The target, a Rossmann fold domain-containing protein from Erythrobacter: MAEQVVQTIGDLHESSLAAAKAFFDDHYDRTLELLGGENVKSLVIALPAAGPDHDDWRRTLARDLARAQTPKRVNVMGASNPDAAQEMLTYLRNAPGVTGQYLAAHE

The starting design, a 72-residue minibinder: MTLVYQRKYSKSKLPQFKKVAKEFAKKYGIKVKVREGKVGDISMEFPESYTILESARIDEKLAKRVKRILAQ

A model of the two together, with the target as the first chain:
């Protein structure tokens, strides 16, 4: 049973509002299902890499989910390549005080 | 950590998505589900024995299959 779960979403939309709508229309119920897992203590939502116009909705998503799901940790990550994603996921797994954050994975 | 990859599917192509799910589950020894209903997806769940690089490569193959099915 995994202590940290990573939900990777393969496709959204290039515009920030359409991406936010797509997340809530298509993926949010699955996010809640994963958070309901008995042994899940941390969820990372890995979204496609995106420009800074997506930062606000991604930060709000992370904060709101983290508050609603206490004591489970919820963070959002912008995934650009597997090596950077691995480093970030390892960091998050080992940082029990980090929740409600949006983290952009570099290179 | 458990890696879950998910992608939206088209209900009109449900049989094709079910076939791909069965194929990927058998080929890679993983759980692959096609969820039906209002919010439908095809998702892969990788156990901790898979690295992120391995799972990302398999997801890339799934993405190509999904694109091909949706273009039909």
């Amino acid at each position: 049973m995994a202590e940290q779960v990573v939900q990777t979403i393969g496709d959204l939309h290039e515009s920030s509002l359409a991406a936010a709508k797509a997340f809530f229309d298509d993926h949010y119920d699955r996010t809640l299902e994963l958070l309901g897992g008995e042994n899940v203590k941390s969820l990372v939502i890995a979204l496609p890499a995106a420009g800074p116009d997506h930062d606000d909705w991604r930060r709000t998503l992370a904060r709101d989910l983290a508050r609603a799901q206490t004591p489970k940790r919820v963070n959002v990550m912008g995934a650009s390549n597997p090596d950077a994603a691995q480093e970030m996921l390892t960091y998050l797994r080992n940082a029990p005080g980090v929740t409600g954050q949006y983290l952009a994975a570099h290179e | 950590m458990t890696l879950v990859y998910q992608r939206k599917y088209s209900k009109s192509k449900l049989p094709q998505f079910k076939k791909v799910a069965k194929e990927f589950a058998k080929k890679y020894g993983i759980k692959v589900k096609v969820r039906e209903g209002k919010v439908g997806d095809i998702s892969m769940e990788f156990p901790e024995s898979y690295t992120i690089l391995e799972s990302a490569r398999i997801d890339e193959k799934l993405a190509k299959r999904v694109k091909r099915i949706l273009a039909q």

The site centred on a target strand, Gln4 to Ile9, which paired with the binder's first strand. On one side lay the target's Asp26, His27 and Arg30; on the other, its Pro82, Gln86, Leu89 and Arg93 faced the binder's second helix. All structures were computed, and every binding outcome was a prediction from them, never a measurement.

Each mutant was compared with the baseline, the best design up to then. Below, residues belong to the binder unless assigned to the target.

The first mutant had aspartate in place of Ile52, a helix residue resting against the target's Pro82, Gln86 and Leu89. The model expected binding to rise sharply, and this became the baseline. Asp52 formed a salt bridge with target Arg93 and a hydrogen bond with target Thr90, suggesting that a charged partner suited this spot better than a hydrocarbon.

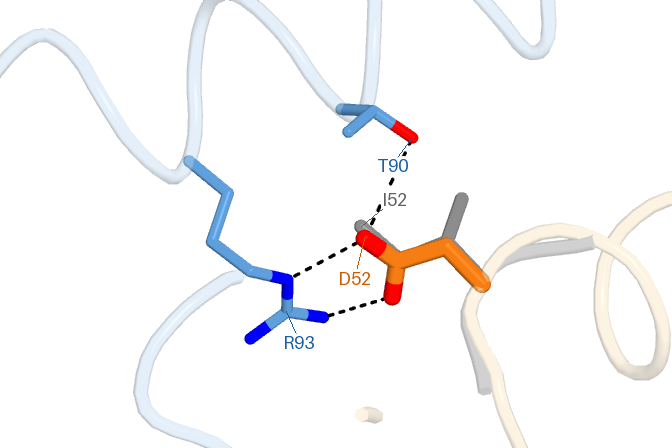
Aspartate in place of Ile52 near target Thr90 and Arg93, with the old side chain gray, the new one orange and target residues blue. These views use one predicted model apiece and draw its polar contacts as dashes; the text follows the consensus of the predictions, so the two can differ.

One helical turn along, aspartate went in place of Ala56, which touched target Gln86. In the model, this mutant behaved as a severely compromised binder. Asp56 kept that contact and also bridged to target Arg93, but may have competed with Asp52 and put charge too near the target's nonpolar Leu89.

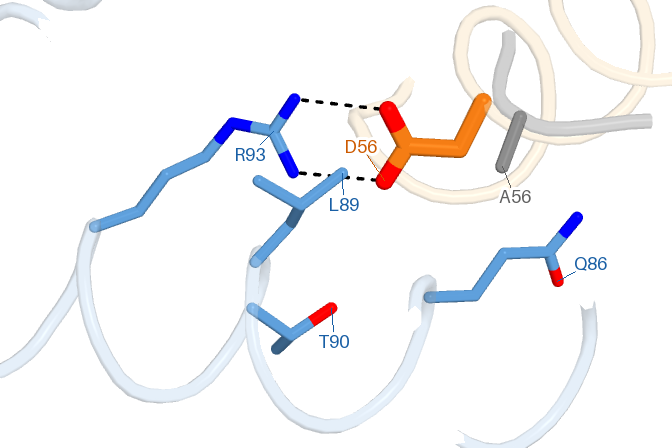
Aspartate in place of Ala56, with target Gln86, Leu89 and Arg93.

Next came aspartate in place of Gln6, alanine in place of Asp52 and glutamine in place of Ala56. Gln6 hydrogen-bonded to target Gln7 and His27, while the others contacted target Arg93 and Gln86, respectively. Interaction was predicted to be strongly disfavoured. Ala52 could make no salt bridge, Asp6 lost a backbone bond to target Gly10, and Gln56 shifted to target Pro82. Any of these could have contributed.

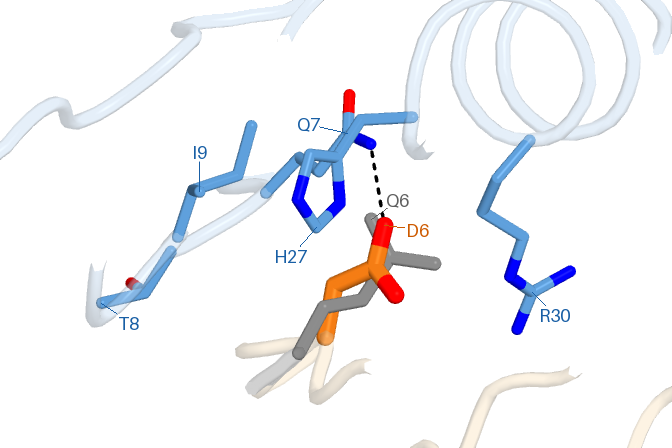
Aspartate in place of Gln6, with target Gln7, His27 and Arg30.

Glutamate in place of Asp52 lengthened the side chain that engaged target Thr90 and Arg93. Predicted binding strength seemed level with the baseline, which was kept. Glu52 retained the salt bridge without the hydrogen bond, so the charge probably mattered more.

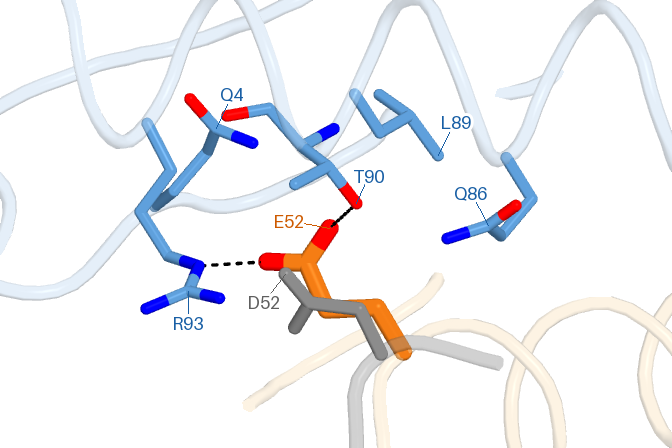
Glutamate in place of Asp52, with target Thr90 and Arg93.

Another mutant had leucine in place of both Arg35 and Val39, and aspartate in place of Glu45. Arg35 paired with target Glu33, Val39 touched target Asp26 and His27, and Glu45 had no lasting contact. The modelled interface was plausibly far less stable. Leu39 kept valine's partners and Asp45 stayed uninvolved, but Leu35 only grazed target Arg30, making the lost salt bridge one possible cause.

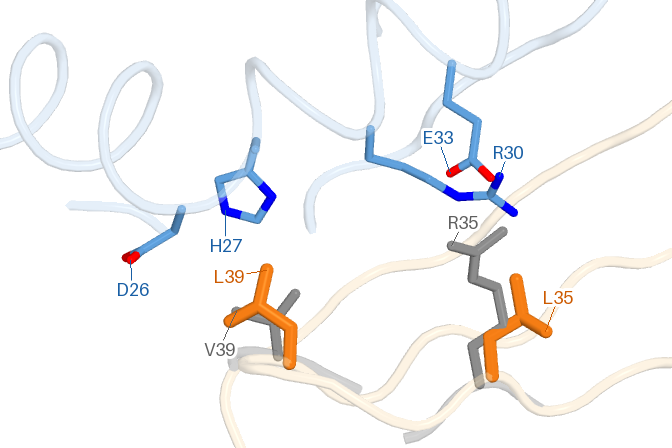
Leucine in place of Arg35 and Val39, with target Asp26, His27, Arg30 and Glu33.

In the first strand, isoleucine went in place of Thr2 and Val4, and phenylalanine in place of Gln6. The originals made backbone hydrogen bonds along the target's Val6, Thr8 and Gly10. The model expected binding to fall steeply. Both isoleucines merely brushed the target and Phe6 had no sustained contact, so together the mutations apparently undid the strand pairing.

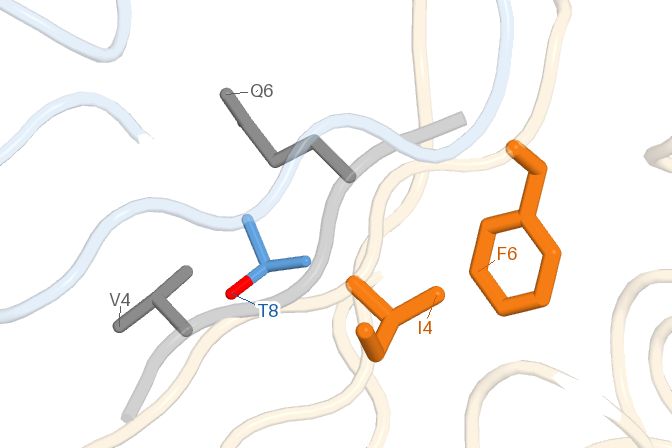
Phenylalanine in place of Gln6 and isoleucine in place of Val4, with target Thr8.

Tyrosine in place of Thr2 was combined with histidine in place of Val39 and phenylalanine in place of Asp59. The old residues touched target Val5, Asp26 and, faintly, Thr8, respectively. This behaved as a compromised binder in the prediction. Tyr2 reached target Leu34, His39 kept valine's partners and Phe59 leaned on target Thr8, so the contacts did not explain the decline.

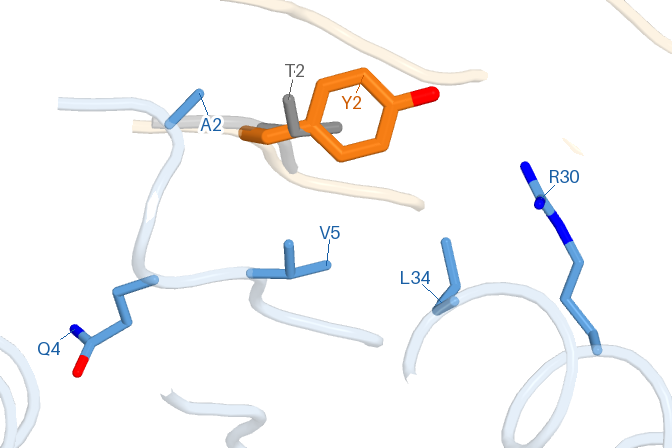
Tyrosine in place of Thr2, with target Val5 and Leu34.

Tyrosine in place of Gln6 was then tried alone, replacing the amide bonded to target Gln7 and His27. Interaction was computed to be heavily disfavoured. Tyr6 preserved the backbone pairing and touched target Ile9, but lost both side-chain hydrogen bonds. Glutamine's length and polar tip probably fitted this spot together, since the shorter aspartate had also appeared in a poor mutant.

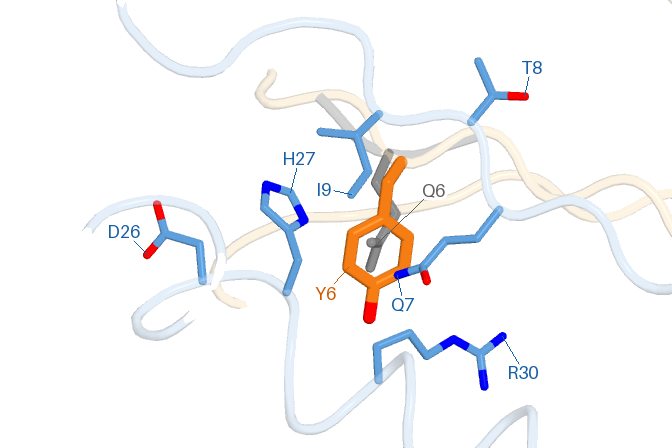
Tyrosine in place of Gln6, with target Gln7, Ile9, His27 and Arg30.

The following mutant had valine in place of Met1, phenylalanine in place of Val4 and tyrosine in place of Asp59. Val4 paired with the target strand and touched target Leu34; the other two only skimmed the surface. Predicted binding seemed far weaker than for the baseline. The model could not place this binder reliably, leaving no contacts to interpret.

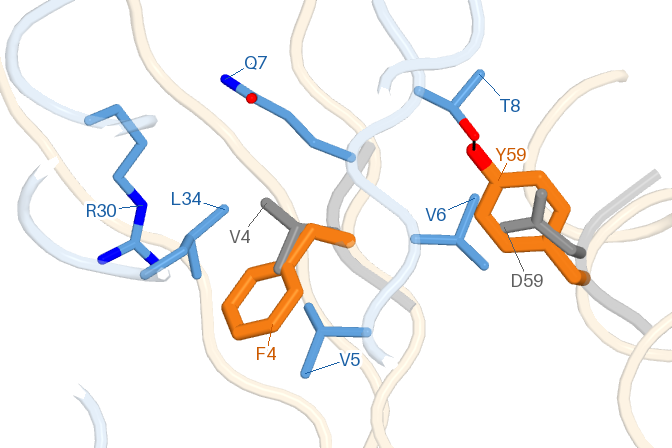
Phenylalanine in place of Val4 and tyrosine in place of Asp59, with target Val6, Thr8 and Leu34.

Aspartate in place of Glu60 shortened a helix side chain lying against target Pro82. The computed interface was plausibly more stable, and this became the baseline. Asp60 kept the contact, and Ala56 and Arg57 now met that proline too. The shorter acid may have let the helix settle closer.

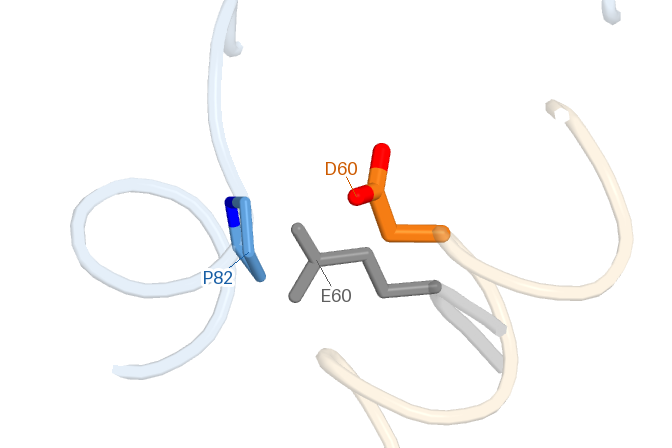
Aspartate in place of Glu60, with target Pro82.

Tyrosine then went in place of Val4 and Asp60, and glutamine in place of Arg35, whose respective partners included target Leu34, Pro82 and Glu33. The model expected binding to fall. Tyr4 added contacts with target Val5 and Arg30, Tyr60 bonded to the backbone of target Ala79 and Asn81, and Gln35 bonded to target Arg30. These gains perhaps failed to repay the lost salt bridge to target Glu33.

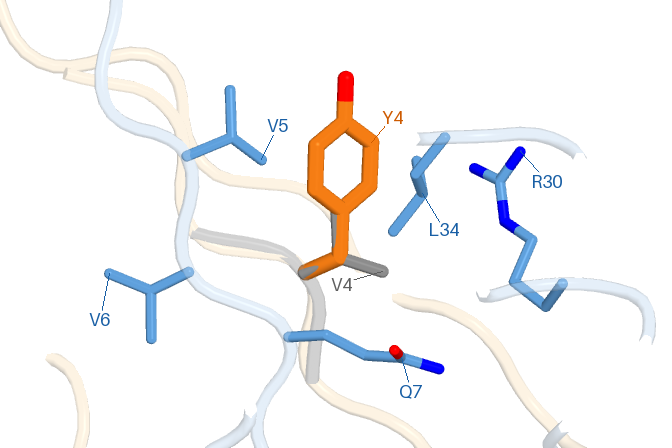
Tyrosine in place of Val4, with target Val5, Arg30 and Leu34.

Isoleucine in place of Asp52 restored the starting residue where aspartate engaged target Thr90 and Arg93. The mutant behaved as a greatly compromised binder in the model, which found no dependable docking arrangement. This supported the inference that an acid here anchored the helix.

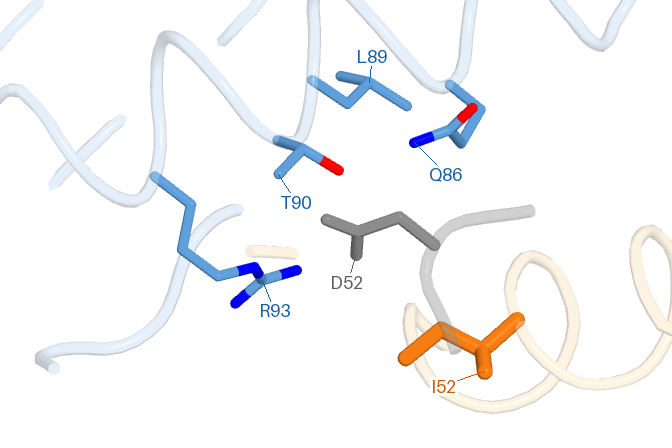
Isoleucine in place of Asp52, overlaid on the baseline pose, with target Thr90 and Arg93.

Leucine went in place of Arg7, a strand residue that touched target Gly10 and formed a salt bridge with target Asp11. Interaction was predicted to be strongly disfavoured. Leu7 retained only the glycine contact; a branched hydrocarbon may have been ill suited to this polar loop.

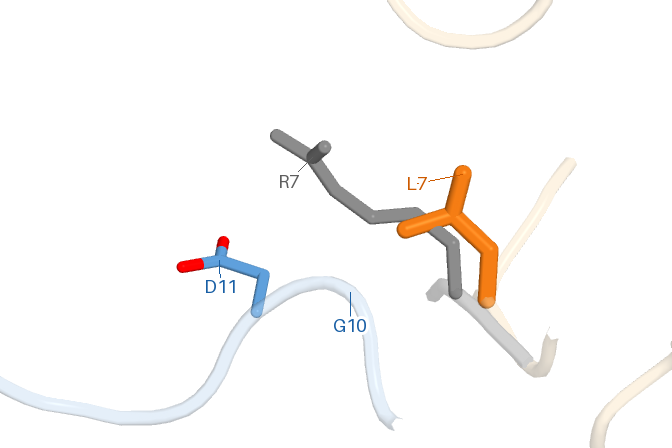
Leucine in place of Arg7, with target Gly10 and Asp11.

Arginine went in place of Met1, which lightly touched target Gln4, Val6, Leu89 and Arg93. Computed binding strength seemed far below the baseline. Arg1 lay close to target Arg93, and repulsion between the positive charges was the likely reason.

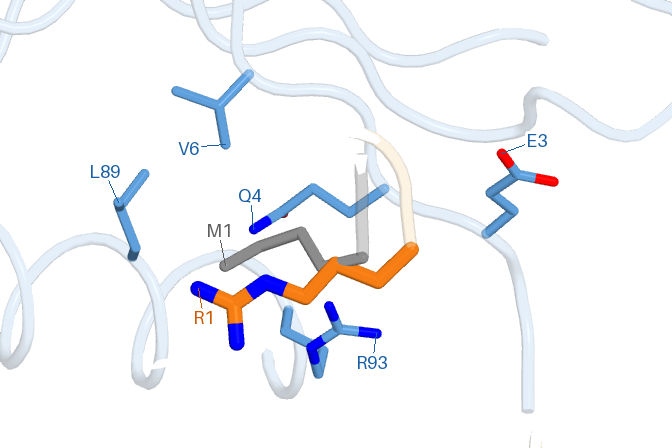
Arginine in place of Met1, with target Val6, Leu89 and Arg93.

Another mutant combined isoleucine in place of Thr2, leucine in place of Ala56 and glutamate in place of Asp59. Thr2 bonded to target Glu3 and Val6, Ala56 touched target Pro82 and Gln86, and Asp59 bonded to target Thr8. The modelled interface was plausibly more stable, and all three mutations entered the baseline. Ile2 added backbone pairing with target Gln4, Leu56 extended to target Ala85 and Leu89, and Glu59 kept its hydrogen bond while fitting more closely. Better packing probably helped, though no mutation could be credited individually.

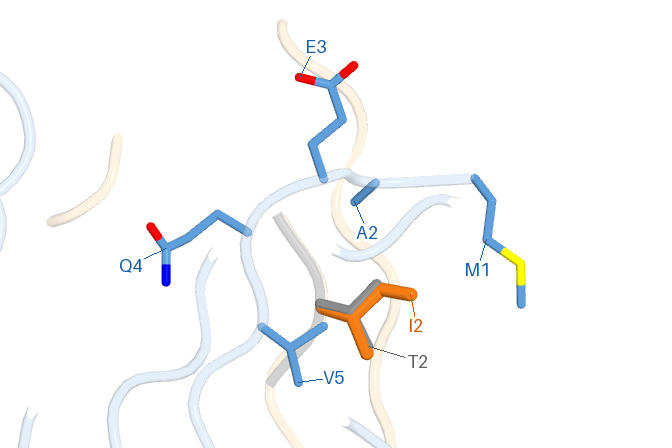
Isoleucine in place of Thr2, with target Ala2, Glu3 and Gln4.

Glutamate in place of Arg7 reversed the charge that paired with target Asp11. The model expected binding to hold, and the baseline stayed. Glu7 still touched target Gly10 and Asp11 despite the like charge, while Lys67 gained a hydrogen bond to that glycine's backbone. The salt bridge thus looked dispensable, and leucine's problem may have been its shape or lack of polarity.

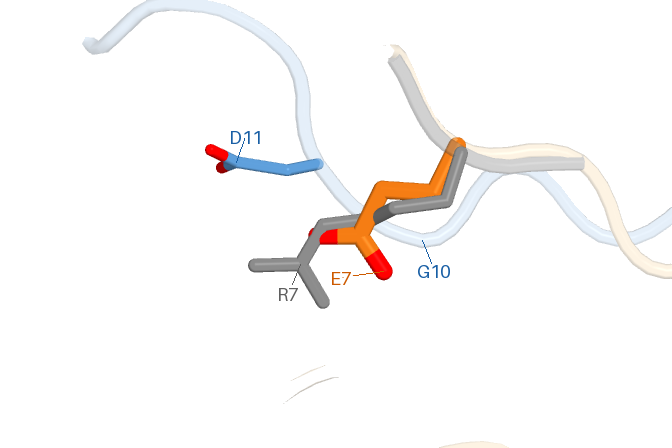
Glutamate in place of Arg7, with target Gly10 and Asp11.

Histidine in place of Val39 came with tyrosine in place of Asp41 and isoleucine in place of Arg57. Val39 touched target Asp26 and His27, while the other two formed salt bridges with target Arg30 and Asp83, respectively. In the prediction, this behaved as a compromised binder. His39 and Tyr41 hydrogen-bonded to target Asp26 and Arg30, and Ile57 still touched target Pro82, but losing both salt bridges may have cost more.

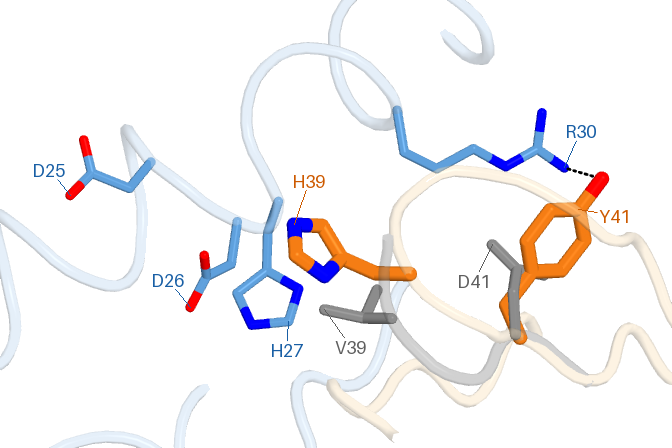
Histidine in place of Val39 and tyrosine in place of Asp41, with target Asp26, His27 and Arg30.

Methionine in place of Tyr5 was joined by tyrosine in place of Leu56 and arginine in place of Glu59. Tyr5 and Glu59 both contacted target Thr8, and Leu56 covered the patch from target Pro82 to Leu89. Interaction was computed to be disfavoured. Met5 and Arg59 made only glancing contacts, and Tyr56 lost target Pro82 and Ala85, suggesting a looser fit overall.

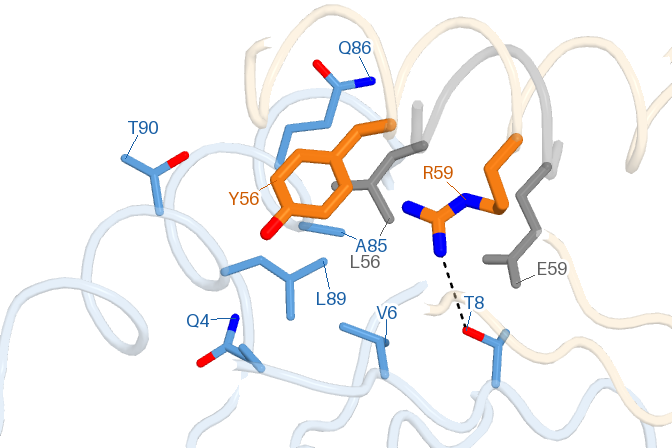
Tyrosine in place of Leu56 and arginine in place of Glu59, with target Thr8, Ala85, Gln86 and Leu89.

The best design overall carried Ile2, Asp52, Leu56, Glu59 and Asp60. It was predicted to bind far better than the start, with a confidently modelled interface.

Its sequence: MILVYQRKYSKSKLPQFKKVAKEFAKKYGIKVKVREGKVGDISMEFPESYTDLESLRIEDKLAKRVKRILAQ

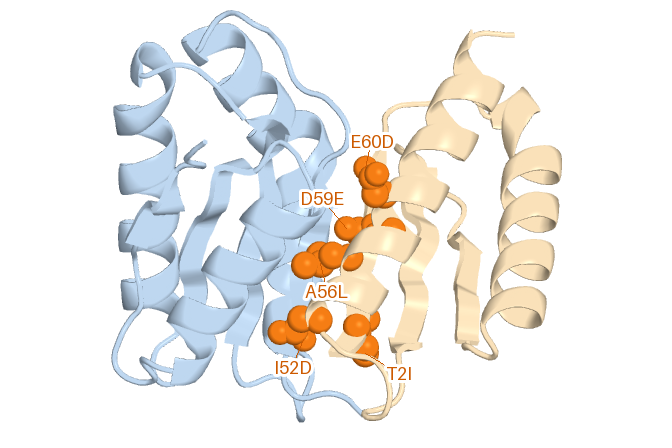
The final complex, with the target pale blue, the binder pale orange and side chains that differ from the start as orange spheres.

For this target, the predictions favoured a strand pairing from the target's Gln4 to Gly10, with glutamine at binder position 6 bonding to target Gln7 and His27, and a long polar side chain of either charge at position 7. On the helix, they favoured an acid at 52 facing target Arg93 and aspartate at 60 beside target Pro82. Ile2, Leu56 and Glu59 were supported as a group, and the salt bridges of Arg35, Asp41 and Arg57 seemed worth keeping, though none was tested alone. The predictions argued against arginine at 1, tyrosine at 6, leucine at 7, isoleucine at 52 and aspartate at 56. Every mutant that introduced an aromatic residue was also predicted to bind less well, even when it added contacts.